# Ranked variants of a minibinder against microfibril-associated glycoprotein 4

The binder covered a surface of human microfibril-associated glycoprotein 4 made mostly of loops, with a short stretch of helix. Aspartates and exposed backbone lined one part of this site, and phenylalanines and aliphatic side chains lined another.

Target sequence: VSGIRGDALERFCLQQPLDCDDIYAQGYQSDGVYLIYPSGPSVPVPVFCDMTTEGGKWTVFQKRFNGSVSFFRGWNDYKLGFGRADGEYWLGLQNMHLLTLKQKYELRVDLEDFENNTAYAKYADFSISPNAVSAEEDGYTLFVAGFEDGGAGDSLSYHSGQKFSTFDRDQDLFVQNCAALSSGAFWFRSCHFANLNGFYLGGSHLSYANGINWAQWKGFYYSLKRTEMKIRRA

Starting binder, 66 residues: MSRERKEAYNKDYMKFWQKNKDKSVDDVTEEDKEELRKILKKHGLDQYEPEPFEIGGLLMFRLFPK

Structure prediction before any mutation:
Amino acid sequence: VSGIRGDALERFCLQQPLDCDDIYAQGYQSDGVYLIYPSGPSVPVPVFCDMTTEGGKWTVFQKRFNGSVSFFRGWNDYKLGFGRADGEYWLGLQNMHLLTLKQKYELRVDLEDFENNTAYAKYADFSISPNAVSAEEDGYTLFVAGFEDGGAGDSLSYHSGQKFSTFDRDQDLFVQNCAALSSGAFWFRSCHFANLNGFYLGGSHLSYANGINWAQWKGFYYSLKRTEMKIRRA
Amino acid sequence: MSRERKEAYNKDYMKFWQKNKDKSVDDVTEEDKEELRKILKKHGLDQYEPEPFEIGGLLMFRLFPK
Repeated sequence: VSGIRGDALERFCLQQPLDCDDIYAQGYQSDGVYLIYPSGPSVPVPVFCDMTTEGGKWTVFQKRFNGSVSFFRGWNDYKLGFGRADGEYWLGLQNMHLLTLKQKYELRVDLEDFENNTAYAKYADFSISPNAVSAEEDGYTLFVAGFEDGGAGDSLSYHSGQKFSTFDRDQDLFVQNCAALSSGAFWFRSCHFANLNGFYLGGSHLSYANGINWAQWKGFYYSLKRTEMKIRRA
Repeated sequence: MSRERKEAYNKDYMKFWQKNKDKSVDDVTEEDKEELRKILKKHGLDQYEPEPFEIGGLLMFRLFPK
């Protein structure tokens, strides 16, 4: 055995945590990147665990803070995930579906503007295609309920019941391609009040509704500095 | 619009889009736009005029009321 203890690696090899709740329960209570197993024993997935906010145990599935990673991506990237858990990233719709199939989750959305003001929104229920035989064929449909206002207002309930859309898989209810118009990907309807996967436009912008927008907080013409979308067992 | 109607429209639109997605806005011809206008008319959307734009190196179309 090495001269430096590999306790975290050995525990990882012996246990295969589903999410950050499991990581926390194993005694790992610091913010950081951990491996989780949404598909079971053969496929580790890196994820950022927020172990600080509101008692921690949050599995982060979306992070924006500097615009270093393009979020204008196609269906396959949003299905499988992209970016790095230690930076900006998207966990992947299939991973999110598998998590929400196996456990009941609440959702928290943390937002920050360029003046360092913060706000959040919480939803008591969050799932992705909970009743589908094939989540991909179902379109990775969003279900959220039980809004709790943390100062952001409710920009996500509008999207409940909608399929996920990318520029190359348009599943919205609008005559036009919402993903192309909004410069991103989301559970678009006609089109959005939340556009957290939009362009990193750095605050106020003249273009309509194609930034990182949360309409009930900063409107359609303000692109946020930081976003995190995260889930915890409810 | 209804999901059934959207899906029917998208079937035709995606064939059109696959042929044209790598063009620049400047390379879009009036015949290209007319092809899309016919698709719009087929699906009861001929109240709209298509306008090309580029995003991420791909050609897309906005729809404006006439």

The binder's first helix lay along the target loop from F167 to Q176, while two strands reached target F72, V175, A180 and F199. All structures and outcomes here were computed, and none was measured. Each candidate was made from the best design so far, called the template, and ranked against it.

## 1. Y48W and I55L

In the binder's first strand, Y48 rested on target V175, and I55 on target F72, S183 and F199. The predicted verdict on Y48W with I55L was neutral for binding.

W48 still met V175, while L55 kept both phenylalanines and exchanged S183 for target A180. Similar hydrophobic side chains apparently served equally well. The template was unchanged.

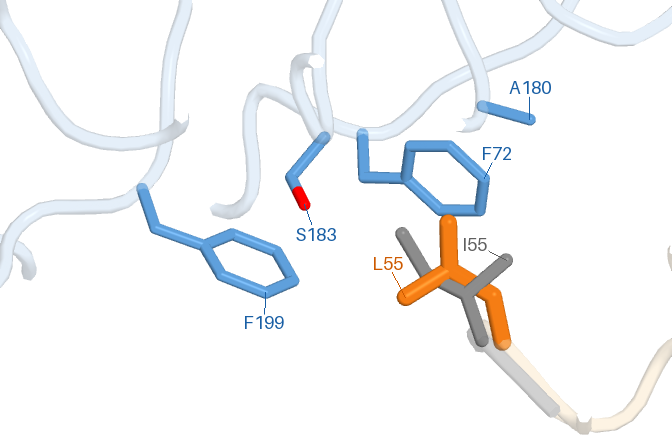
I55L is shown with the old side chain in gray, the new one in orange, and target F72, A180, S183 and F199 in blue. Only one of the repeated predictions is pictured each time, with dashes for its possible hydrogen bonds; only those that persist from model to model count as bonds in the text.

## 2. S24G and L63Y

Binder loop residue S24 had no steady target contact. L63, in the second strand, lay against target V175 and Q176, with a backbone hydrogen bond to the latter. On this prediction, S24G with L63Y would make binding much stronger.

Y63 kept the same contacts and G24 made none. The aromatic ring may have covered the target loop better, or glycine may have eased a turn. Both mutations entered the template.

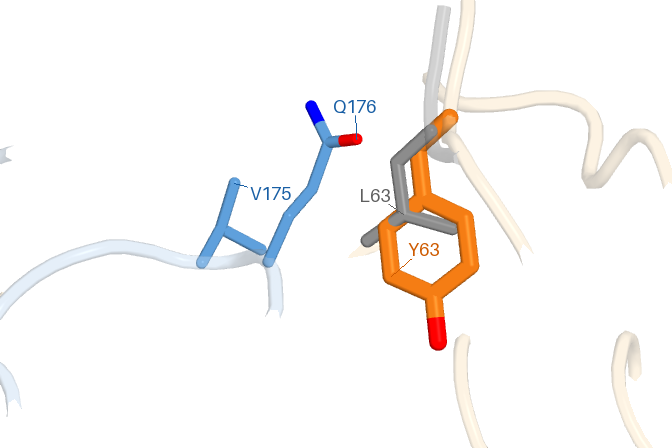
L63Y is shown beside target V175 and Q176.

## 3. K6S and R62S

K6, in the binder's first helix, formed salt bridges with target D170 and D172 and hydrogen bonds to the backbone of target F174 and Q176. R62, in the second strand, only grazed target Q176 and L181. With K6S and R62S, predicted affinity fell sharply.

The binder could not be placed reliably. Serine lacks the reach and charge of either residue, so either mutation could have been responsible. Neither was kept.

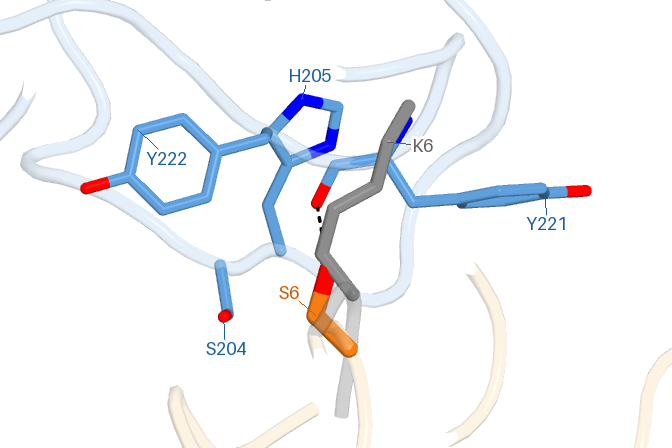
K6S is shown with the old binder laid onto the new pose, near target S204, H205, Y221 and Y222.

## 4. R62M

This candidate changed only binder R62, at the fringe of target Q176 and L181. The modelled effect of R62M was a much looser hold.

M62 packed against target A180 and L181, but binder F53 lost A180 and binder I55 lost target S183 and F199. The new hydrophobic contact may have come at the expense of the first strand's seating. R62 stayed.

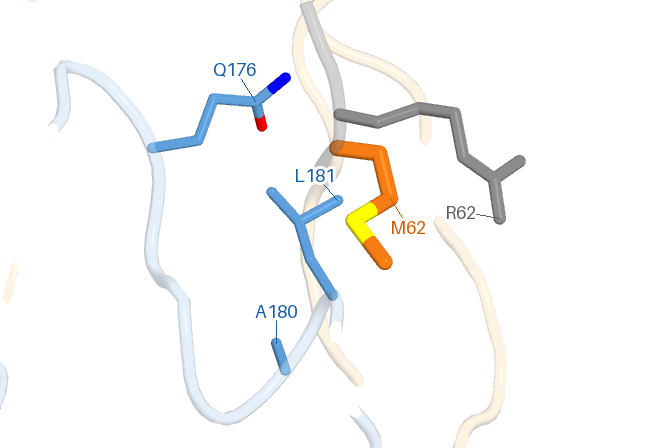
R62M is shown with target Q176, A180 and L181.

## 5. M60F

In the template's second strand, M60 touched target A180. M60F was computed to be stabilizing for binding.

F60 kept A180 and also reached target F72 and F167, while binder R3 gained a hydrogen bond to target Q162. A broad, rigid ring probably filled this aromatic patch better than flexible methionine. The candidate became the template.

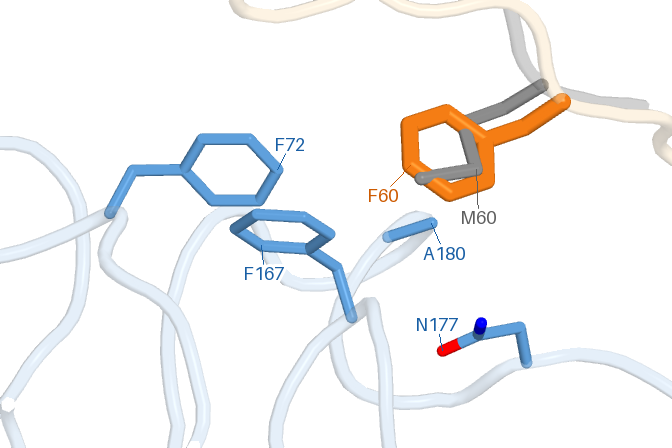
M60F is shown among target F72, F167, N177 and A180.

## 6. F60M and Y63L

Binder F60 contacted target F72, F167 and A180, and binder Y63 lay on target V175 and Q176. Restoring the starting residues through F60M and Y63L would, by prediction, make binding much weaker.

M60 retained only A180, whereas L63 kept tyrosine's partners. The loss seemed larger than the gain from M60F alone, suggesting that Y63 also contributed, though it was not isolated. The template kept both rings.

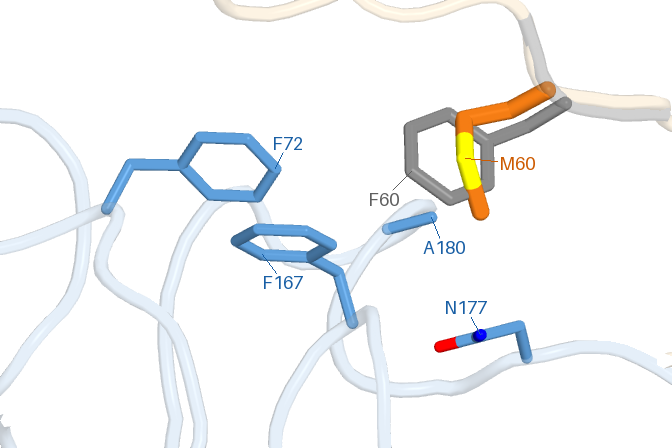
F60M is shown among target F72, F167, N177 and A180.

## 7. M1I

The binder's M1 touched target V175 and shared a backbone-to-backbone hydrogen bond with target L173. When the binder was modified through M1I, its predicted affinity held about steady.

I1 kept that bond and leaned on target F174 instead. A main-chain bond can survive a change of side chain, which may explain the tolerance. M1 was retained.

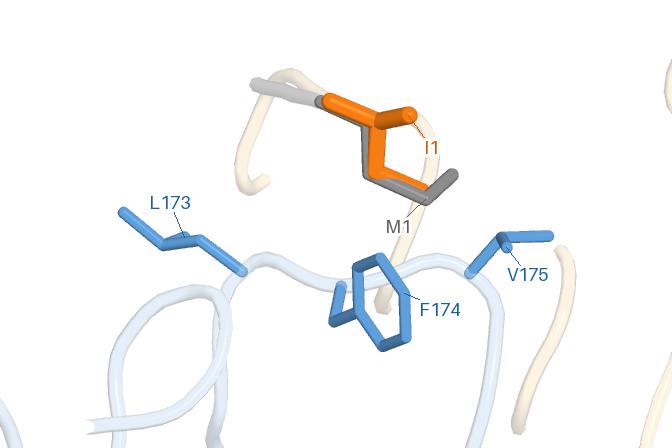
M1I is shown beside target L173, F174 and V175.

## 8. G56E

G56, in the loop between the binder's strands, brushed target F72. The predicted effect of G56E was a slightly tighter hold.

E56 packed against F72, and binder I55 gained target A180. Glutamate's methylene groups probably offered the ring some surface that glycine lacked. G56E was carried forward.

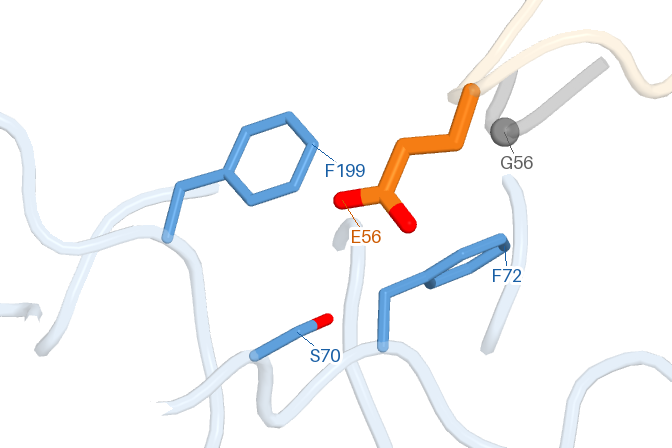
G56E is shown with target S70, F72 and F199.

## 9. K33Y

K33, in the binder's second helix, made no lasting contact with the target. The computed verdict on K33Y was neutral for binding.

Y33 made none either, which likely explains the result. Elsewhere, binder E56 gained a hydrogen bond to target S70 and binder Y63 lost target V175. The template stayed as it was.

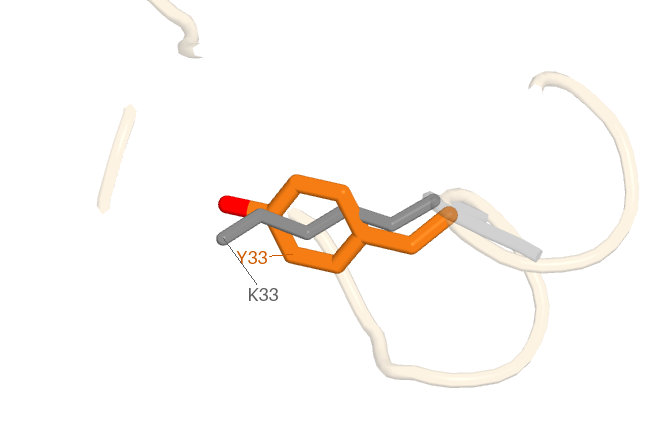
K33Y is shown with no target residue close enough to draw.

## 10. Y9F and I55E

Y9, in the binder's first helix, skimmed target V175, while binder I55 sat among target F72, A180 and F199. On this prediction, Y9F with I55E would make binding far weaker.

F9 remained marginal, and E55 kept the phenylalanines but lost A180. The cost of stripping water from a carboxylate in a hydrophobic patch seemed the likelier cause, although the mutations were not separated. Both were dropped.

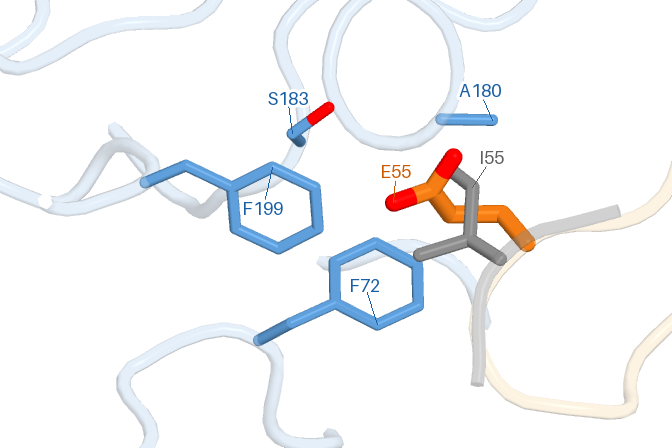
I55E is shown with target F72, A180, S183 and F199.

## 11. R3M and W17L

In the binder's first helix, R3 lay against target L173 and the like-charged K163 and hydrogen-bonded to the backbone of target Q171. Binder W17 covered target F167 and D168. With R3M and W17L, computed affinity fell steeply.

M3 only grazed target Q171, D172 and L173, and L17 had no steady partner. Binder M1 also lost its bond to L173. The smaller side chains probably left the helix poorly anchored, and neither was adopted.

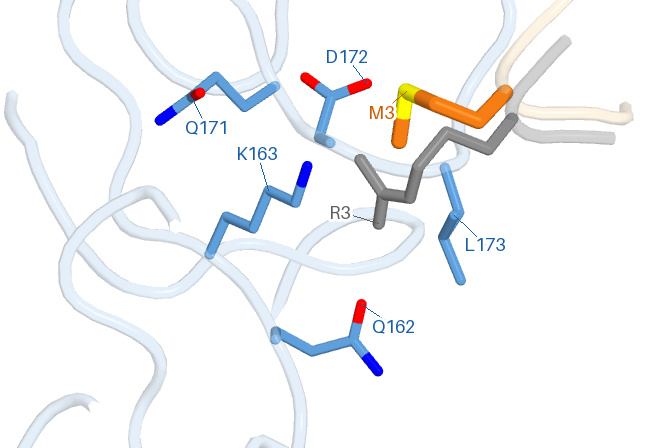
R3M is shown with target Q162, K163, Q171, D172 and L173.

## 12. N10K

N10, in the binder's first helix, hydrogen-bonded to the backbone of target D170. The modelled effect of N10K was a looser hold.

K10 formed salt bridges with target D170 and D172 and bonded to the backbone of target D172 and F174. However, binder M1 lost target L173 and V175, which binder K6 now touched. A second lysine may have crowded the site K6 already served and shifted the helix. N10 stayed.

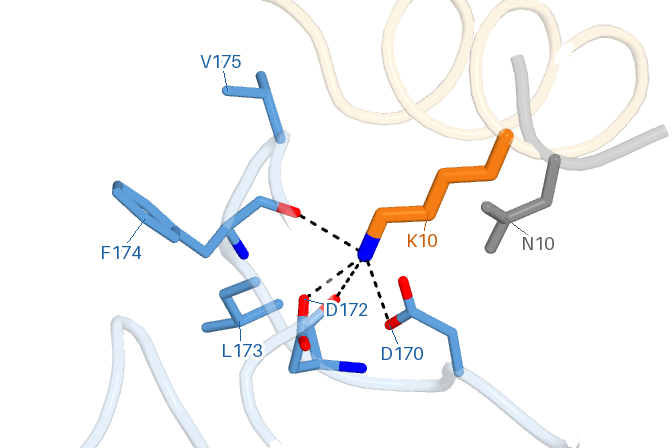
N10K is shown beside target D170, D172, L173, F174 and V175.

## 13. K6N

Binder K6, which joined target D170 and D172 to the backbone of target F174 and Q176, was now mutated alone. The predicted verdict on K6N was strongly destabilizing for binding.

N6 made only a hydrogen bond to the D172 backbone, and binder M1 and R3 lost their bonds to the target backbone. Short, neutral asparagine apparently could not secure the acidic loop. The template kept K6.

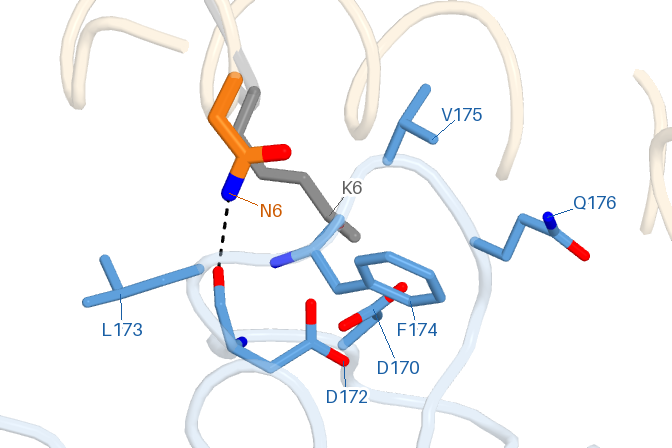
K6N is shown with target D170, D172, F174, Q176 and their neighbours.

## 14. R62H

Histidine replaced binder R62, which had lightly touched target Q176 and L181. On this prediction, R62H would make binding much weaker.

No trustworthy pose emerged, and arginine's sparse contacts did not explain the loss. Its charge or length may have supported the binder's own structure in a way that shorter, mostly neutral histidine could not. The mutation was set aside.

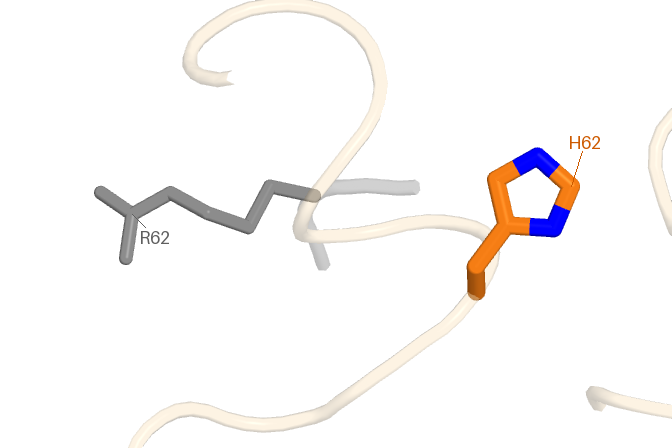
R62H is shown with the old binder laid onto the new pose and no target residue close enough to draw.

## 15. Q18E and E51Y

Neither Q18 in the binder's first helix nor E51 in its first strand engaged the target steadily. With Q18E and E51Y, expected affinity stayed about level.

Both new residues remained off the interface, probably explaining the tolerance. Gains elsewhere, including a salt bridge from binder E7 to target K163, brought no clear benefit. The template was unchanged.

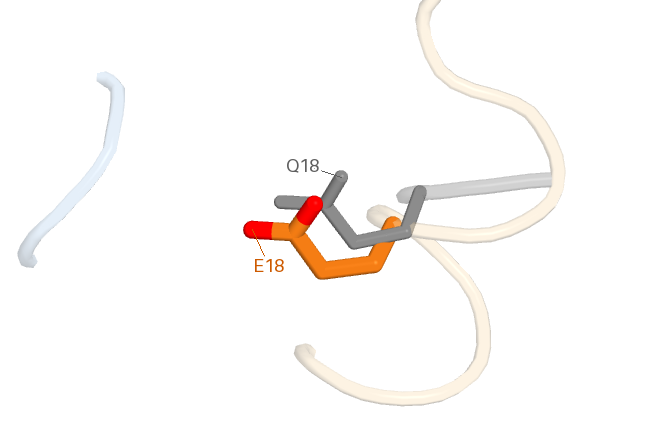
Q18E is shown with no target residue within drawing distance.

## 16. M1W and K6M

Binder M1 met target L173 and V175, and binder K6 paired with target D170 and D172. The predicted effect of M1W with K6M was a far looser hold.

The pose was too uncertain to assign contacts. Methionine approaches lysine's length but lacks its ammonium group, so the result fitted a need for that charge. The bulk of W1 may also have interfered. Neither mutation was kept.

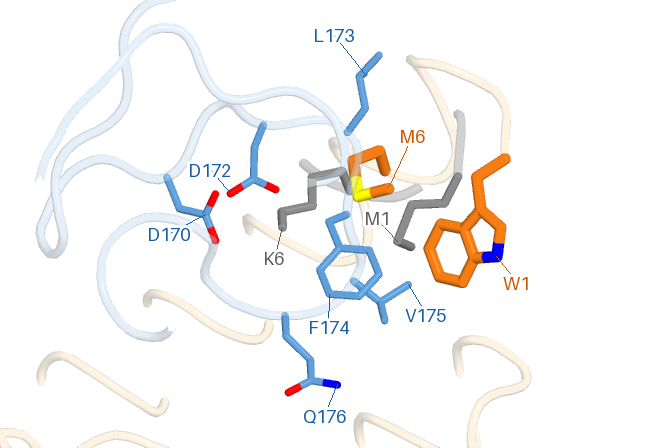
K6M and M1W are shown with target D170, D172, L173, F174, V175 and Q176.

## 17. R62Q

Glutamine took the place of binder R62, on the margin of target Q176 and L181. R62Q was computed to be strongly destabilizing for binding.

The binder had no dependable placement. A polar amide apparently could not stand in for arginine, consistent with a role for a long, positive side chain, though the mechanism stayed unresolved. R62 remained.

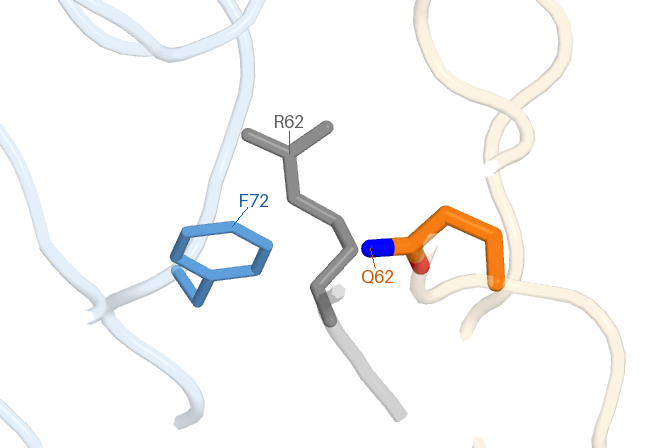
R62Q is shown with the old binder laid onto the new pose, near target F72.

## 18. Y9L and E54K

Binder Y9 made glancing contact with target V175, and E54, in the first strand, had no steady target partner. On this prediction, Y9L with E54K would make binding slightly stronger.

L9 still only skimmed V175 and K54 stayed off the interface, so the contacts did not explain the gain. Both mutations entered the template, with neither credited alone.

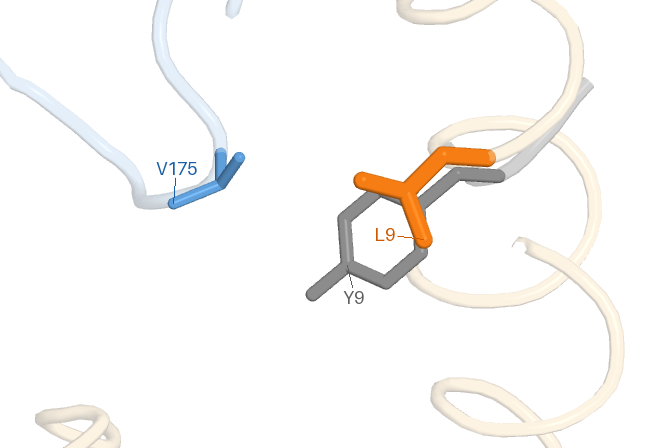
Y9L is shown beside target V175.

## 19. R3L and Y63N

Binder R3 hydrogen-bonded to target Q162 and the Q171 backbone and lay along target K163 and L173. Binder Y63 covered target V175 and Q176. Once the binder carried R3L and Y63N, its predicted affinity dropped sharply.

No reliable complex was obtained. Leucine cannot make arginine's side-chain hydrogen bonds and asparagine offers less packing surface than tyrosine, so either loss may have mattered. Both mutations were discarded.

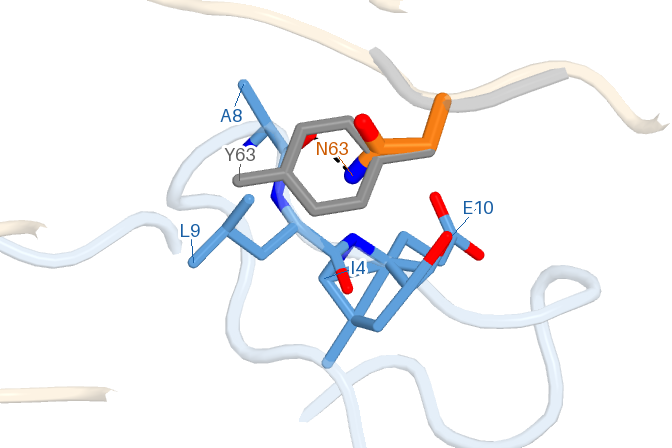
Y63N is shown with the old binder laid onto the new pose, near target I4, A8, L9 and E10.

## The highest-ranked design

Candidate 18 ranked highest, carrying Y9L, S24G, E54K, G56E, M60F and L63Y. It was predicted to bind far better than the start, and its interface was modelled with confidence.

Final sequence: MSRERKEALNKDYMKFWQKNKDKGVDDVTEEDKEELRKILKKHGLDQYEPEPFKIEGLLFFRYFPK

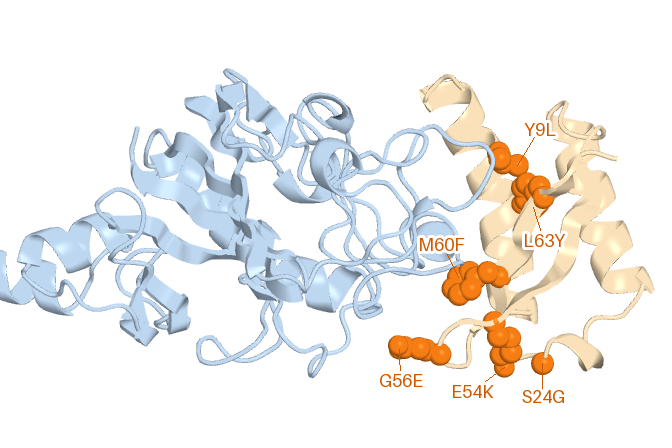
The whole final complex is shown with the target in pale blue, the binder in pale orange, and side chains that differ from the start as orange spheres.

## What this target wants from a binder

At the target's acidic loop, the predictions favored lysine at binder position 6, reaching target D170, D172 and the nearby backbone. Binder M1, R3 and neutral N10 added hydrogen bonds around it, and W17 covered target F167 and D168. R3 and W17 were only changed in pairs of mutations, so their individual weights remained uncertain.

On the hydrophobic patch around target F72, F167, A180 and F199, the predictions favored phenylalanine at binder position 60 and an aliphatic residue such as isoleucine or leucine at 55, with a slight benefit from glutamate at 56. The better designs also laid binder Y63 over target V175 and Q176.

The predictions argued against removing the charge at binder position 6, adding a second lysine at 10 and, less certainly, placing an acid at 55. They also favored keeping binder R62 despite its light contact, since every candidate that replaced it ranked far lower. New contacts were a poor guide when, as with R62M and N10K, established ones were lost alongside them.